How can one antibody surface suit greasy, polar and charged side chains that sit side by side? Burying a hydrophobic group is usually favorable, but burying a polar one costs energy unless it finds a partner. That is the problem posed by this site on a bacterial DUF4143 domain-containing protein. All structures and outcomes here are computed, and none comes from a binding experiment.

The target sequence: MNPKKVYCVDNGVVFVTSPSFTRDEGRRLENMVFAELRRRYSEIFYYNENRKECDFIVVRNSVPQLAIQVCYALTAENRKREVDGLLDALSFFKMGHGLILTYNQHDKFSVGDKTIEALPVSEYFKD

The starting antibody Fv: VH: QVQLVQSGAEVKKPGSSVKVSCKASGGTSSSYVIGWVRQAPGQGLEWMGVIYISSGAKDYPQRFQGRVTITADESTATAYMELRSLRSDDTAVYYCARLNTSPLQLNSLDYWGQGTLVTVSS VL: DIQMTQSPSSLSASVGDRVTITCRASDMVLNELNWYQHKPGEAPKLLIYSASSLHTGVPSRFSGSGSGTDFTLTINNLQPEDFATYYCQQTFDNDYSFGGGTKVEIK

The predicted pose of the binder on its target:
Amino acid sequence: MNPKKVYCVDNGVVFVTSPSFTRDEGRRLENMVFAELRRRYSEIFYYNENRKECDFIVVRNSVPQLAIQVCYALTAENRKREVDGLLDALSFFKMGHGLILTYNQHDKFSVGDKTIEALPVSEYFKD
Amino acid sequence: QVQLVQSGAEVKKPGSSVKVSCKASGGTSSSYVIGWVRQAPGQGLEWMGVIYISSGAKDYPQRFQGRVTITADESTATAYMELRSLRSDDTAVYYCARLNTSPLQLNSLDYWGQGTLVTVSS
Amino acid sequence: DIQMTQSPSSLSASVGDRVTITCRASDMVLNELNWYQHKPGEAPKLLIYSASSLHTGVPSRFSGSGSGTDFTLTINNLQPEDFATYYCQQTFDNDYSFGGGTKVEIK
């Protein structure tokens, strides 16, 4: 298994958001998740195979233990892409559970023998 | 519901080895992660190591390196723990337990086998 | 290796009492701390995961608190079925070590 190193630690981008739209908030949320994961864990990788992406794979004790998609909001337009990327990572790493971290959405569902849970970043990291 | 069924009690002589099996069934995922824990008489619980059945990845504490081998057969969802060069202080109840792989409950031991008594005596 | 020290090693209590058990890690474990109940003749049972979260089916009289290195299990309104030995376990490093246990006995 040869996971790739993930993301630069530089987060000096100043976000200016429109009251009506905020695609930049997705990148900002992803950066916030990476900063928290880096505080907790030493090995964090990005998954990208066959045009399927998963934002973060956390490896602990030489074993993939967390697979995390960050998505400001799951919508009808992006749900399939976000979920399919996570499922592909779970299959590749032989994992049964995946996590979608969102701004304010909750969900839990199964696809085959895989379970996916979505919840807000603030709830997951509330400790 | 996940169930873990272990092999039966064993009586062994010092210097020999023992291999305890743990068959997992139930649940929504066939990707079981099995840890091993023992308890000697009058003692507390002791972590012995883990195997990820689907990938074959495994790890043991340094104090068991060289004496323990944890293996798995994915086709039967069965984990095995072999302890070699047995001594009398290896007499214990040996448990297998499932490590939860949910990100919210990660690495908690939420289902346990019934335990296997291994007695080491001359 | 992270070592877990529980105290007390035993205590005597009456039904209805509030009991407190502490667990201290020799190094930082964040919130990766679980609590188990173990009765003679039975397999251990998960009570608390992630330092403070109640496992499904565990009565609300059990609670866990703490983070980092210092953790507490509290049993309010102790019941006859709560007389057991309790163990903490950290899962932060590669040796998922247990504390030495706290035996809760009938006074």
């Amino acid at each position: 298994m040869n996971p790739k190193k993930v993301y630069c630690v530089d987060n000096g981008v100043v976000f200016v958001t429109s009251p009506s739209f905020t695609r930049d908030e997705g990148r900002r949320l992803e950066n916030m998740v990476f900063a928290e994961l880096r505080r907790r864990y030493s090995e964090i990788f990005y998954y990208n195979e066959n045009r399927k992406e998963c934002d973060f794979i956390v490896v602990r004790n030489s074993v993939p233990q967390l697979a995390i998609q960050v998505c400001y909001a799951l919508t009808a337009e992006n749900r399939k892409r976000e979920v399919d990327g996570l499922l592909d990572a779970l299959s590749f790493f032989k994992m049964g559970h995946g996590l979608i971290l969102t701004y304010n959405q909750h969900d839990k569902f199964s696809v085959g023998d895989k379970t996916i849970e979505a919840l807000p970043v603030s709830e997951y990291f509330k400790d | 519901q996940v169930q873990l069924v272990q092999s039966g009690a064993e009586v062994k002589k010092p210097g020999s080895s023992v291999k305890v099996s743990c068959k997992a069934s139930g649940g929504t995922s066939s990707s079981y992660v099995i840890g091993w824990v023992r308890q000697a008489p009058g003692q507390g619980l002791e972590w012995m190591g883990v195997i990820y059945i689907s990938s074959g990845a495994k790890d043991y504490p340094q104090r068991f390196q060289g004496r323990v081998t944890i293996t798995a057969d994915e086709s039967t969802a069965t984990a095995y723990m072999e302890l070699r060069s047995l001594r009398s202080d290896d007499t214990a109840v040996y448990y297998c337990a499932r490590l939860n792989t949910s990100p919210l409950q990660l690495n908690s031991l939420d289902y346990w086998g019934q335990g296997t008594l291994v007695t080491v005596s001359s | 290796d992270i070592q877990m020290t529980q105290s007390p090693s035993s205590l005597s209590a009456s039904v209805g009492d509030r009991v407190t058990i502490t667990c201290r890690a020799s190094d930082m474990v964040l919130n990766e701390l679980n609590w188990y109940q173990h009765k003679p003749g039975e397999a251990p049972k998960l009570l608390i995961y992630s330092a403070s979260s109640l496992h499904t089916g565990v009565p609300s009289r059990f609670s866990g608190s703490g983070s980092g290195t210092d953790f507490t299990l509290t049993i309010n309104n102790l019941q006859p079925e709560d007389f057991a030995t309790y163990y903490c376990q950290q899962t932060f490093d590669n040796d998922y070590s247990f504390g030495g246990g706290t035996k809760v006995e009938i006074k």

Numbering runs sequentially along each chain. H: and L: mark the antibody's heavy and light chains, and residues without a prefix belong to the target. Each step builds on the best design so far and is compared with it.

What follows from changing H:threonine 28 to serine, in CDR-H1? Predicted affinity stays about the same. H:Thr28 only grazes Asp113 and Thr115, and the serine makes no lasting contact, so the missing methyl group probably does little. A hydrogen bond from H:Ser30 to Asp113 also disappears, at no evident cost. The starting design stays.

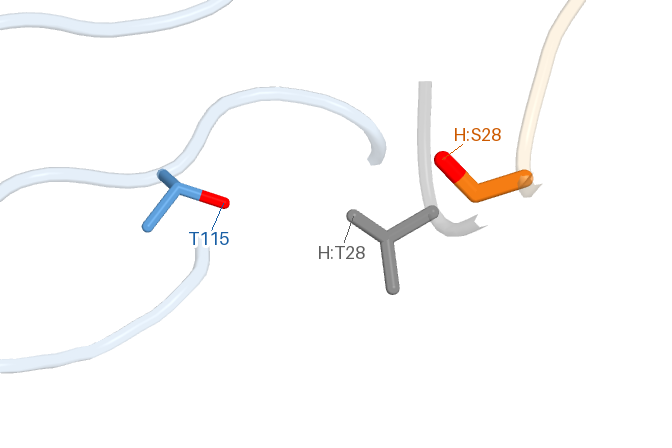
H:threonine 28 to serine near Thr115, with the old side chain gray, the new one orange and target residues blue, as in all close-ups. Here and below, any dashes link polar atoms that lie close in one sampled model; a bond that most other predictions lack is treated as absent in the text.

What happens with H:leucine 106 to glutamate, L:glutamate 32 to aspartate and L:tyrosine 96 to phenylalanine together? Predicted affinity decreases sharply, and the set is dropped. Beforehand, H:Leu106 in CDR-H3 rests against Leu66, L:Glu32 in CDR-L1 forms a salt bridge with Arg60, and L:Tyr96 in CDR-L3 brushes Asn61 and Gln65. The variant has no reliable pose. A charge beside leucine or a shortened reach toward arginine could each hurt, but their effects cannot be separated.

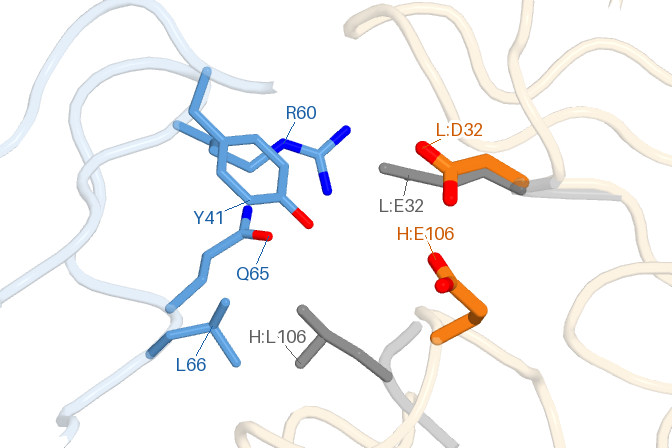
H:leucine 106 to glutamate and L:glutamate 32 to aspartate, laid onto the earlier pose beside Arg60, Gln65 and Leu66.

How does L:asparagine 94 to aspartate, in CDR-L3, fare? Predicted affinity hardly moves. Both residues lie against Asn61, so their similar shape seems to matter more than charge in this pose. The bond from H:Ser30 to Asp113 again vanishes, and the replacement is not kept.

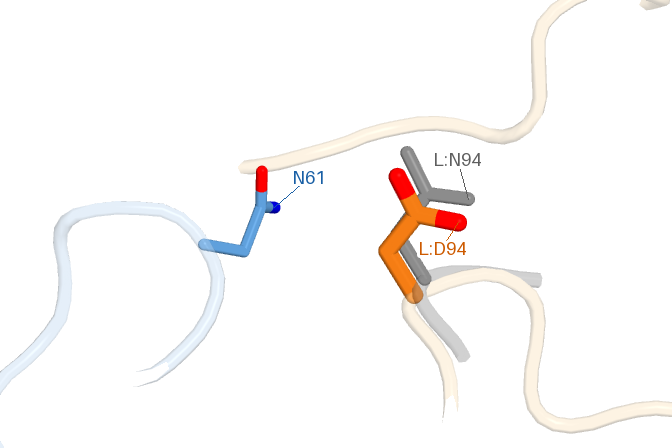
L:asparagine 94 to aspartate, beside Asn61.

What comes of combining H:proline 103 to isoleucine, L:asparagine 31 to arginine and L:glutamate 32 to tryptophan? There is a large decrease in predicted affinity, so none is retained. H:Pro103 in CDR-H3 normally nestles against Leu66, Leu99 and Tyr124, with its backbone hydrogen-bonded to Tyr124. In CDR-L1, L:Asn31 bonds to Asp127 and L:Glu32 pairs with Arg60. The variant cannot be placed with confidence. Altered loop shape, added bulk and the loss of the acid are all possible causes.

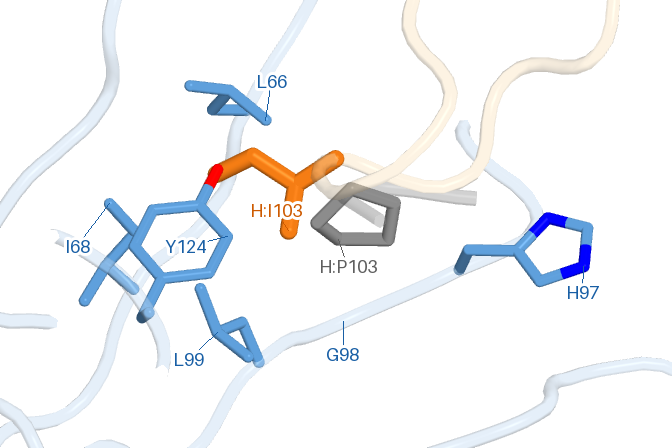
H:proline 103 to isoleucine, laid onto the earlier pose near Leu66, Leu99 and Tyr124.

What about H:proline 103 to aspartate alone? Predicted affinity decreases steeply, and proline stays. No dependable pose remains to show the new contacts. Aspartate would bring a charge into the hydrophobic patch of Leu66, Leu99 and Tyr124. Like isoleucine, it also lacks the ring that restrains the backbone, so both packing and loop shape may matter here.

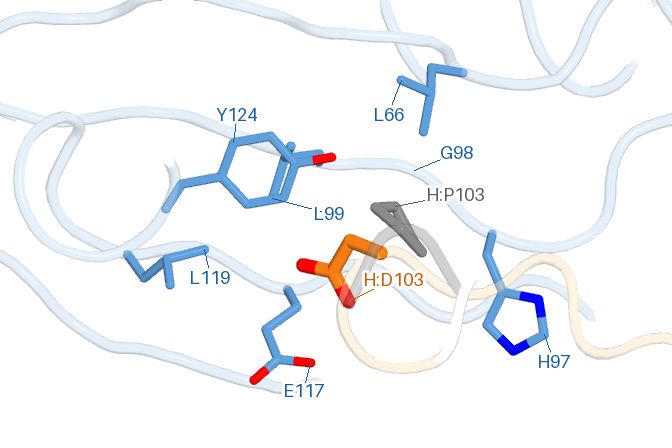
H:proline 103 to aspartate, laid onto the earlier pose near Leu66, Leu99, Glu117 and Tyr124.

How does the design respond to H:serine 54 to phenylalanine, L:glutamate 32 to alanine and L:asparagine 94 to glycine? A large decrease in predicted affinity rules the set out. The original H:Ser54, in CDR-H2, just reaches Lys94, while L:Glu32 holds Arg60 and L:Asn94 leans on Asn61. The variant's pose is too uncertain to read. Alanine cannot form the salt bridge, but the bulky ring or flexible glycine may also contribute.

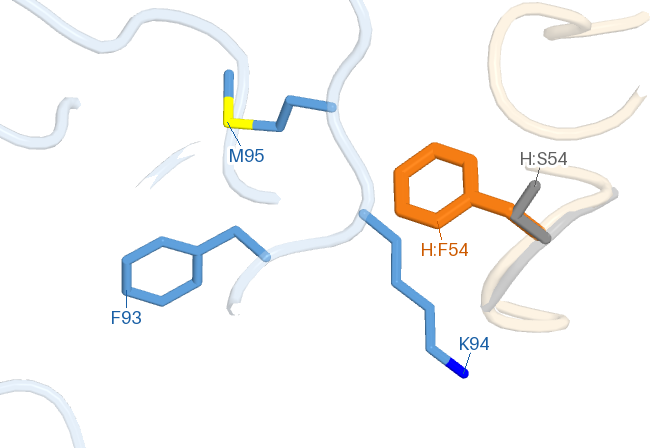
H:serine 54 to phenylalanine, laid onto the earlier pose by Phe93, Lys94 and Met95.

What does H:asparagine 107 to histidine do in CDR-H3? Predicted affinity decreases greatly, and asparagine remains. Both side chains hydrogen-bond to Gln65, and H:Ser55 even gains contact with Lys94. However, H:Pro103 loses its backbone bond to Tyr124. The larger ring may preserve its own bond while displacing the rest of the loop.

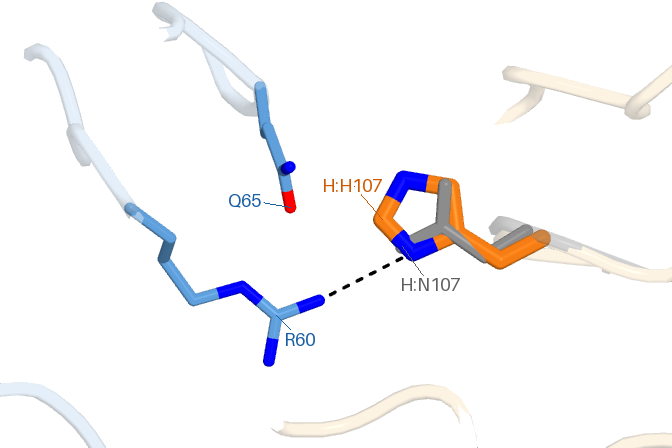
H:asparagine 107 to histidine, with Arg60 and Gln65.

In the same loop, what is the effect of H:leucine 104 to tyrosine? It brings a large decrease in predicted affinity and is discarded. Leucine fits against Glu117, Leu119 and Tyr124. Tyrosine touches and hydrogen-bonds to Glu117 but leaves the other two. An exposed hydrogen bond, competing with water, probably cannot repay that lost hydrophobic packing.

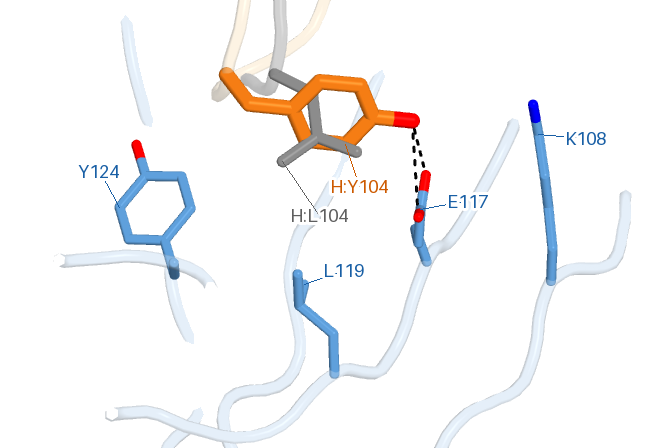
H:leucine 104 to tyrosine, with Glu117, Leu119 and Tyr124.

Where does H:tyrosine 52 to serine, in CDR-H2, lead? Predicted affinity increases, making this the best design so far. Tyrosine lies on Val63 and bonds to Gln65, whereas serine scarcely reaches Val63. The pose shifts, however: H:Ser30 meets Met95, H:Val50 meets Asn61, and H:Ser54 hydrogen-bonds to the Lys94 backbone. In exchange, H:Ser30 releases Asp113, and H:Leu104 leaves Glu117 and Leu119. The ring may have been holding the antibody out of a more favorable position.

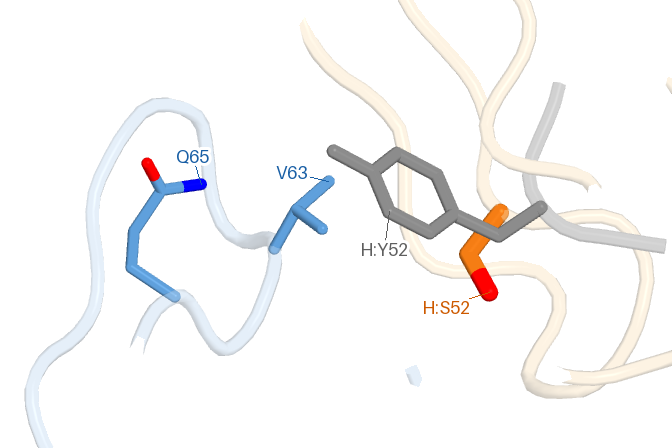
H:tyrosine 52 to serine, with Val63 and Gln65.

What results from L:aspartate 93 to leucine, in CDR-L3? Predicted affinity decreases markedly, so aspartate stays. It only skims Arg60, and leucine finds no steady partner. Elsewhere, H:Val50 parts from Asn61, L:Leu30 from Arg39 and L:Tyr96 from Arg60. The acid may support the loop's shape or attract the nearby arginines from a distance.

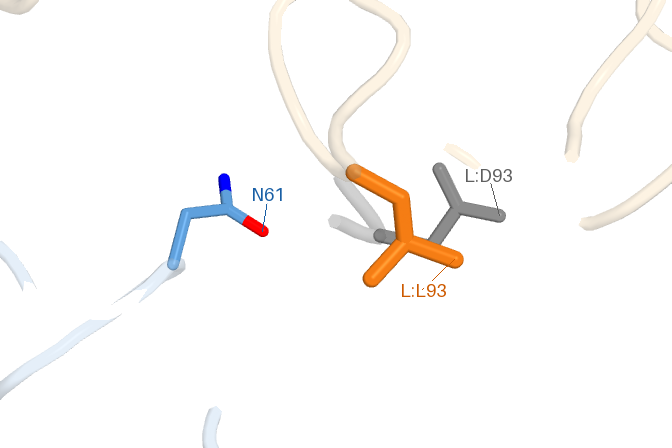
L:aspartate 93 to leucine, near Asn61.

How about H:glycine 56 to valine, in CDR-H2? Predicted affinity is essentially unchanged, and glycine is retained. Neither residue holds a contact with the target. H:Ala57 gains one with Ser62 while H:Ser55 loses one with Lys94, apparently an even trade.

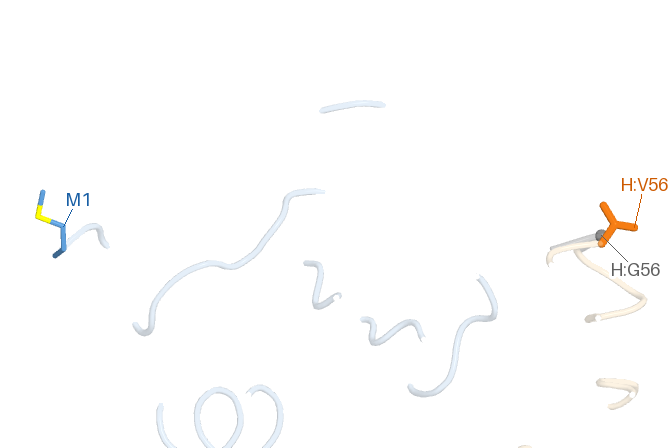
H:glycine 56 to valine, with Met1.

What happens on changing H:threonine 101 to methionine, in CDR-H3? Predicted affinity increases, and the replacement is carried forward. Threonine, hydrogen-bonded to His97 at the start, by now hardly touches it. Methionine packs against Gln65, and neighboring H:Ser102 settles onto His97. A longer, flexible side chain plausibly fills space that threonine leaves open.

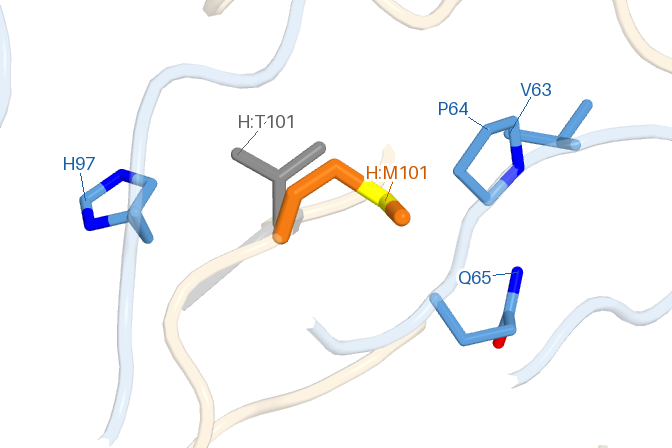
H:threonine 101 to methionine, with Val63, Gln65 and His97.

What do H:serine 52 to glutamine, H:serine 102 to histidine and L:asparagine 94 to aspartate do together? The result is an increase in predicted affinity, and all three are kept. Where serine has no stable contact, H:Gln52 lies on Val63 and hydrogen-bonds to the backbone of Phe93 and Lys94, suggesting that length is welcome when slim and flexible. H:His102 stays against His97 and adds a hydrogen bond to Glu117. L:Asp94 keeps the backbone bond to Asn61 and trades packing there for a salt bridge with Arg60. H:Ala57 also meets Ser62. No single replacement can claim the gain, and L:Asp94 alone is neutral in the earlier pose.

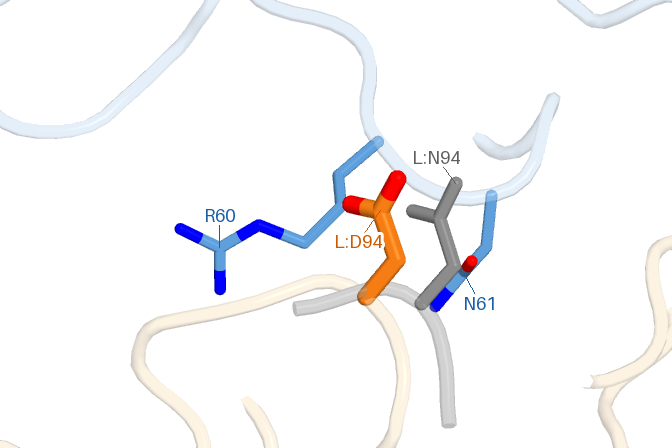
L:asparagine 94 to aspartate, with Arg60 and Asn61.

What does L:aspartate 93 to glutamate change? Predicted affinity holds level, and aspartate remains. Either acid makes only glancing contact with Arg60, and H:Ala57 slips off Ser62. Set beside the leucine result, this suggests that charge or polarity matters here more than length.

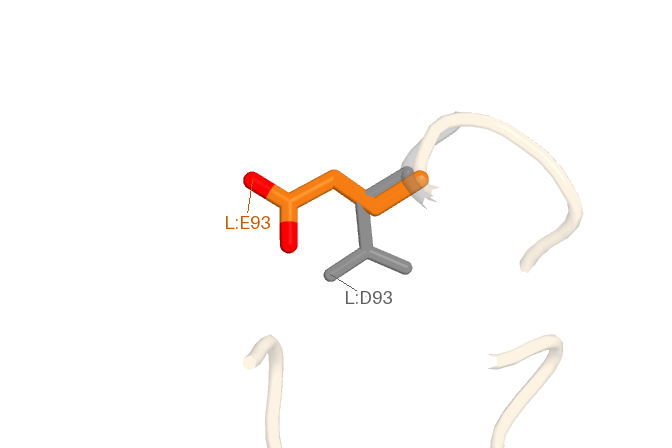
L:aspartate 93 to glutamate, with no target residue close enough to draw.

The best design overall carries H:Gln52, H:Met101, H:His102 and L:Asp94. Its modelled interface is confident, and its predicted affinity is far above that of the start.

Its sequence: VH: QVQLVQSGAEVKKPGSSVKVSCKASGGTSSSYVIGWVRQAPGQGLEWMGVIQISSGAKDYPQRFQGRVTITADESTATAYMELRSLRSDDTAVYYCARLNMHPLQLNSLDYWGQGTLVTVSS VL: DIQMTQSPSSLSASVGDRVTITCRASDMVLNELNWYQHKPGEAPKLLIYSASSLHTGVPSRFSGSGSGTDFTLTINNLQPEDFATYYCQQTFDDDYSFGGGTKVEIK

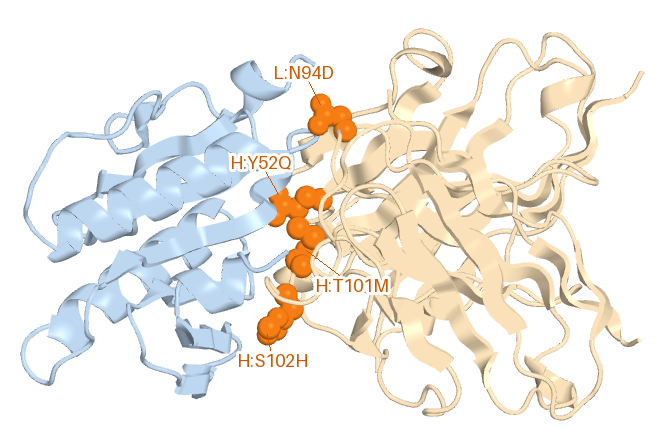
The whole final complex, with the target pale blue, the antibody pale orange and side chains that differ from the start as orange spheres.

For this target, the predictions favor compact hydrophobic side chains against Leu66, Leu99 and Tyr124, supplied by H:Pro103, H:Leu104 and H:Leu106. Gln65 suits a small amide at H:107 and flexible packing from methionine at H:101. The favored design also places glutamine at H:52 across Val63 toward the Phe93 and Lys94 backbone, and histidine at H:102 by His97 and Glu117. It surrounds Arg60 with acids at L:32 and L:94 and backbone bonds from L:Thr91 and L:Phe92, with either acid acceptable at L:93.

The predictions argue against charge at H:103, the larger rings tried at H:52, H:104 and H:107, and leucine at L:93. Keeping L:Glu32 is prudent, although it is never replaced on its own.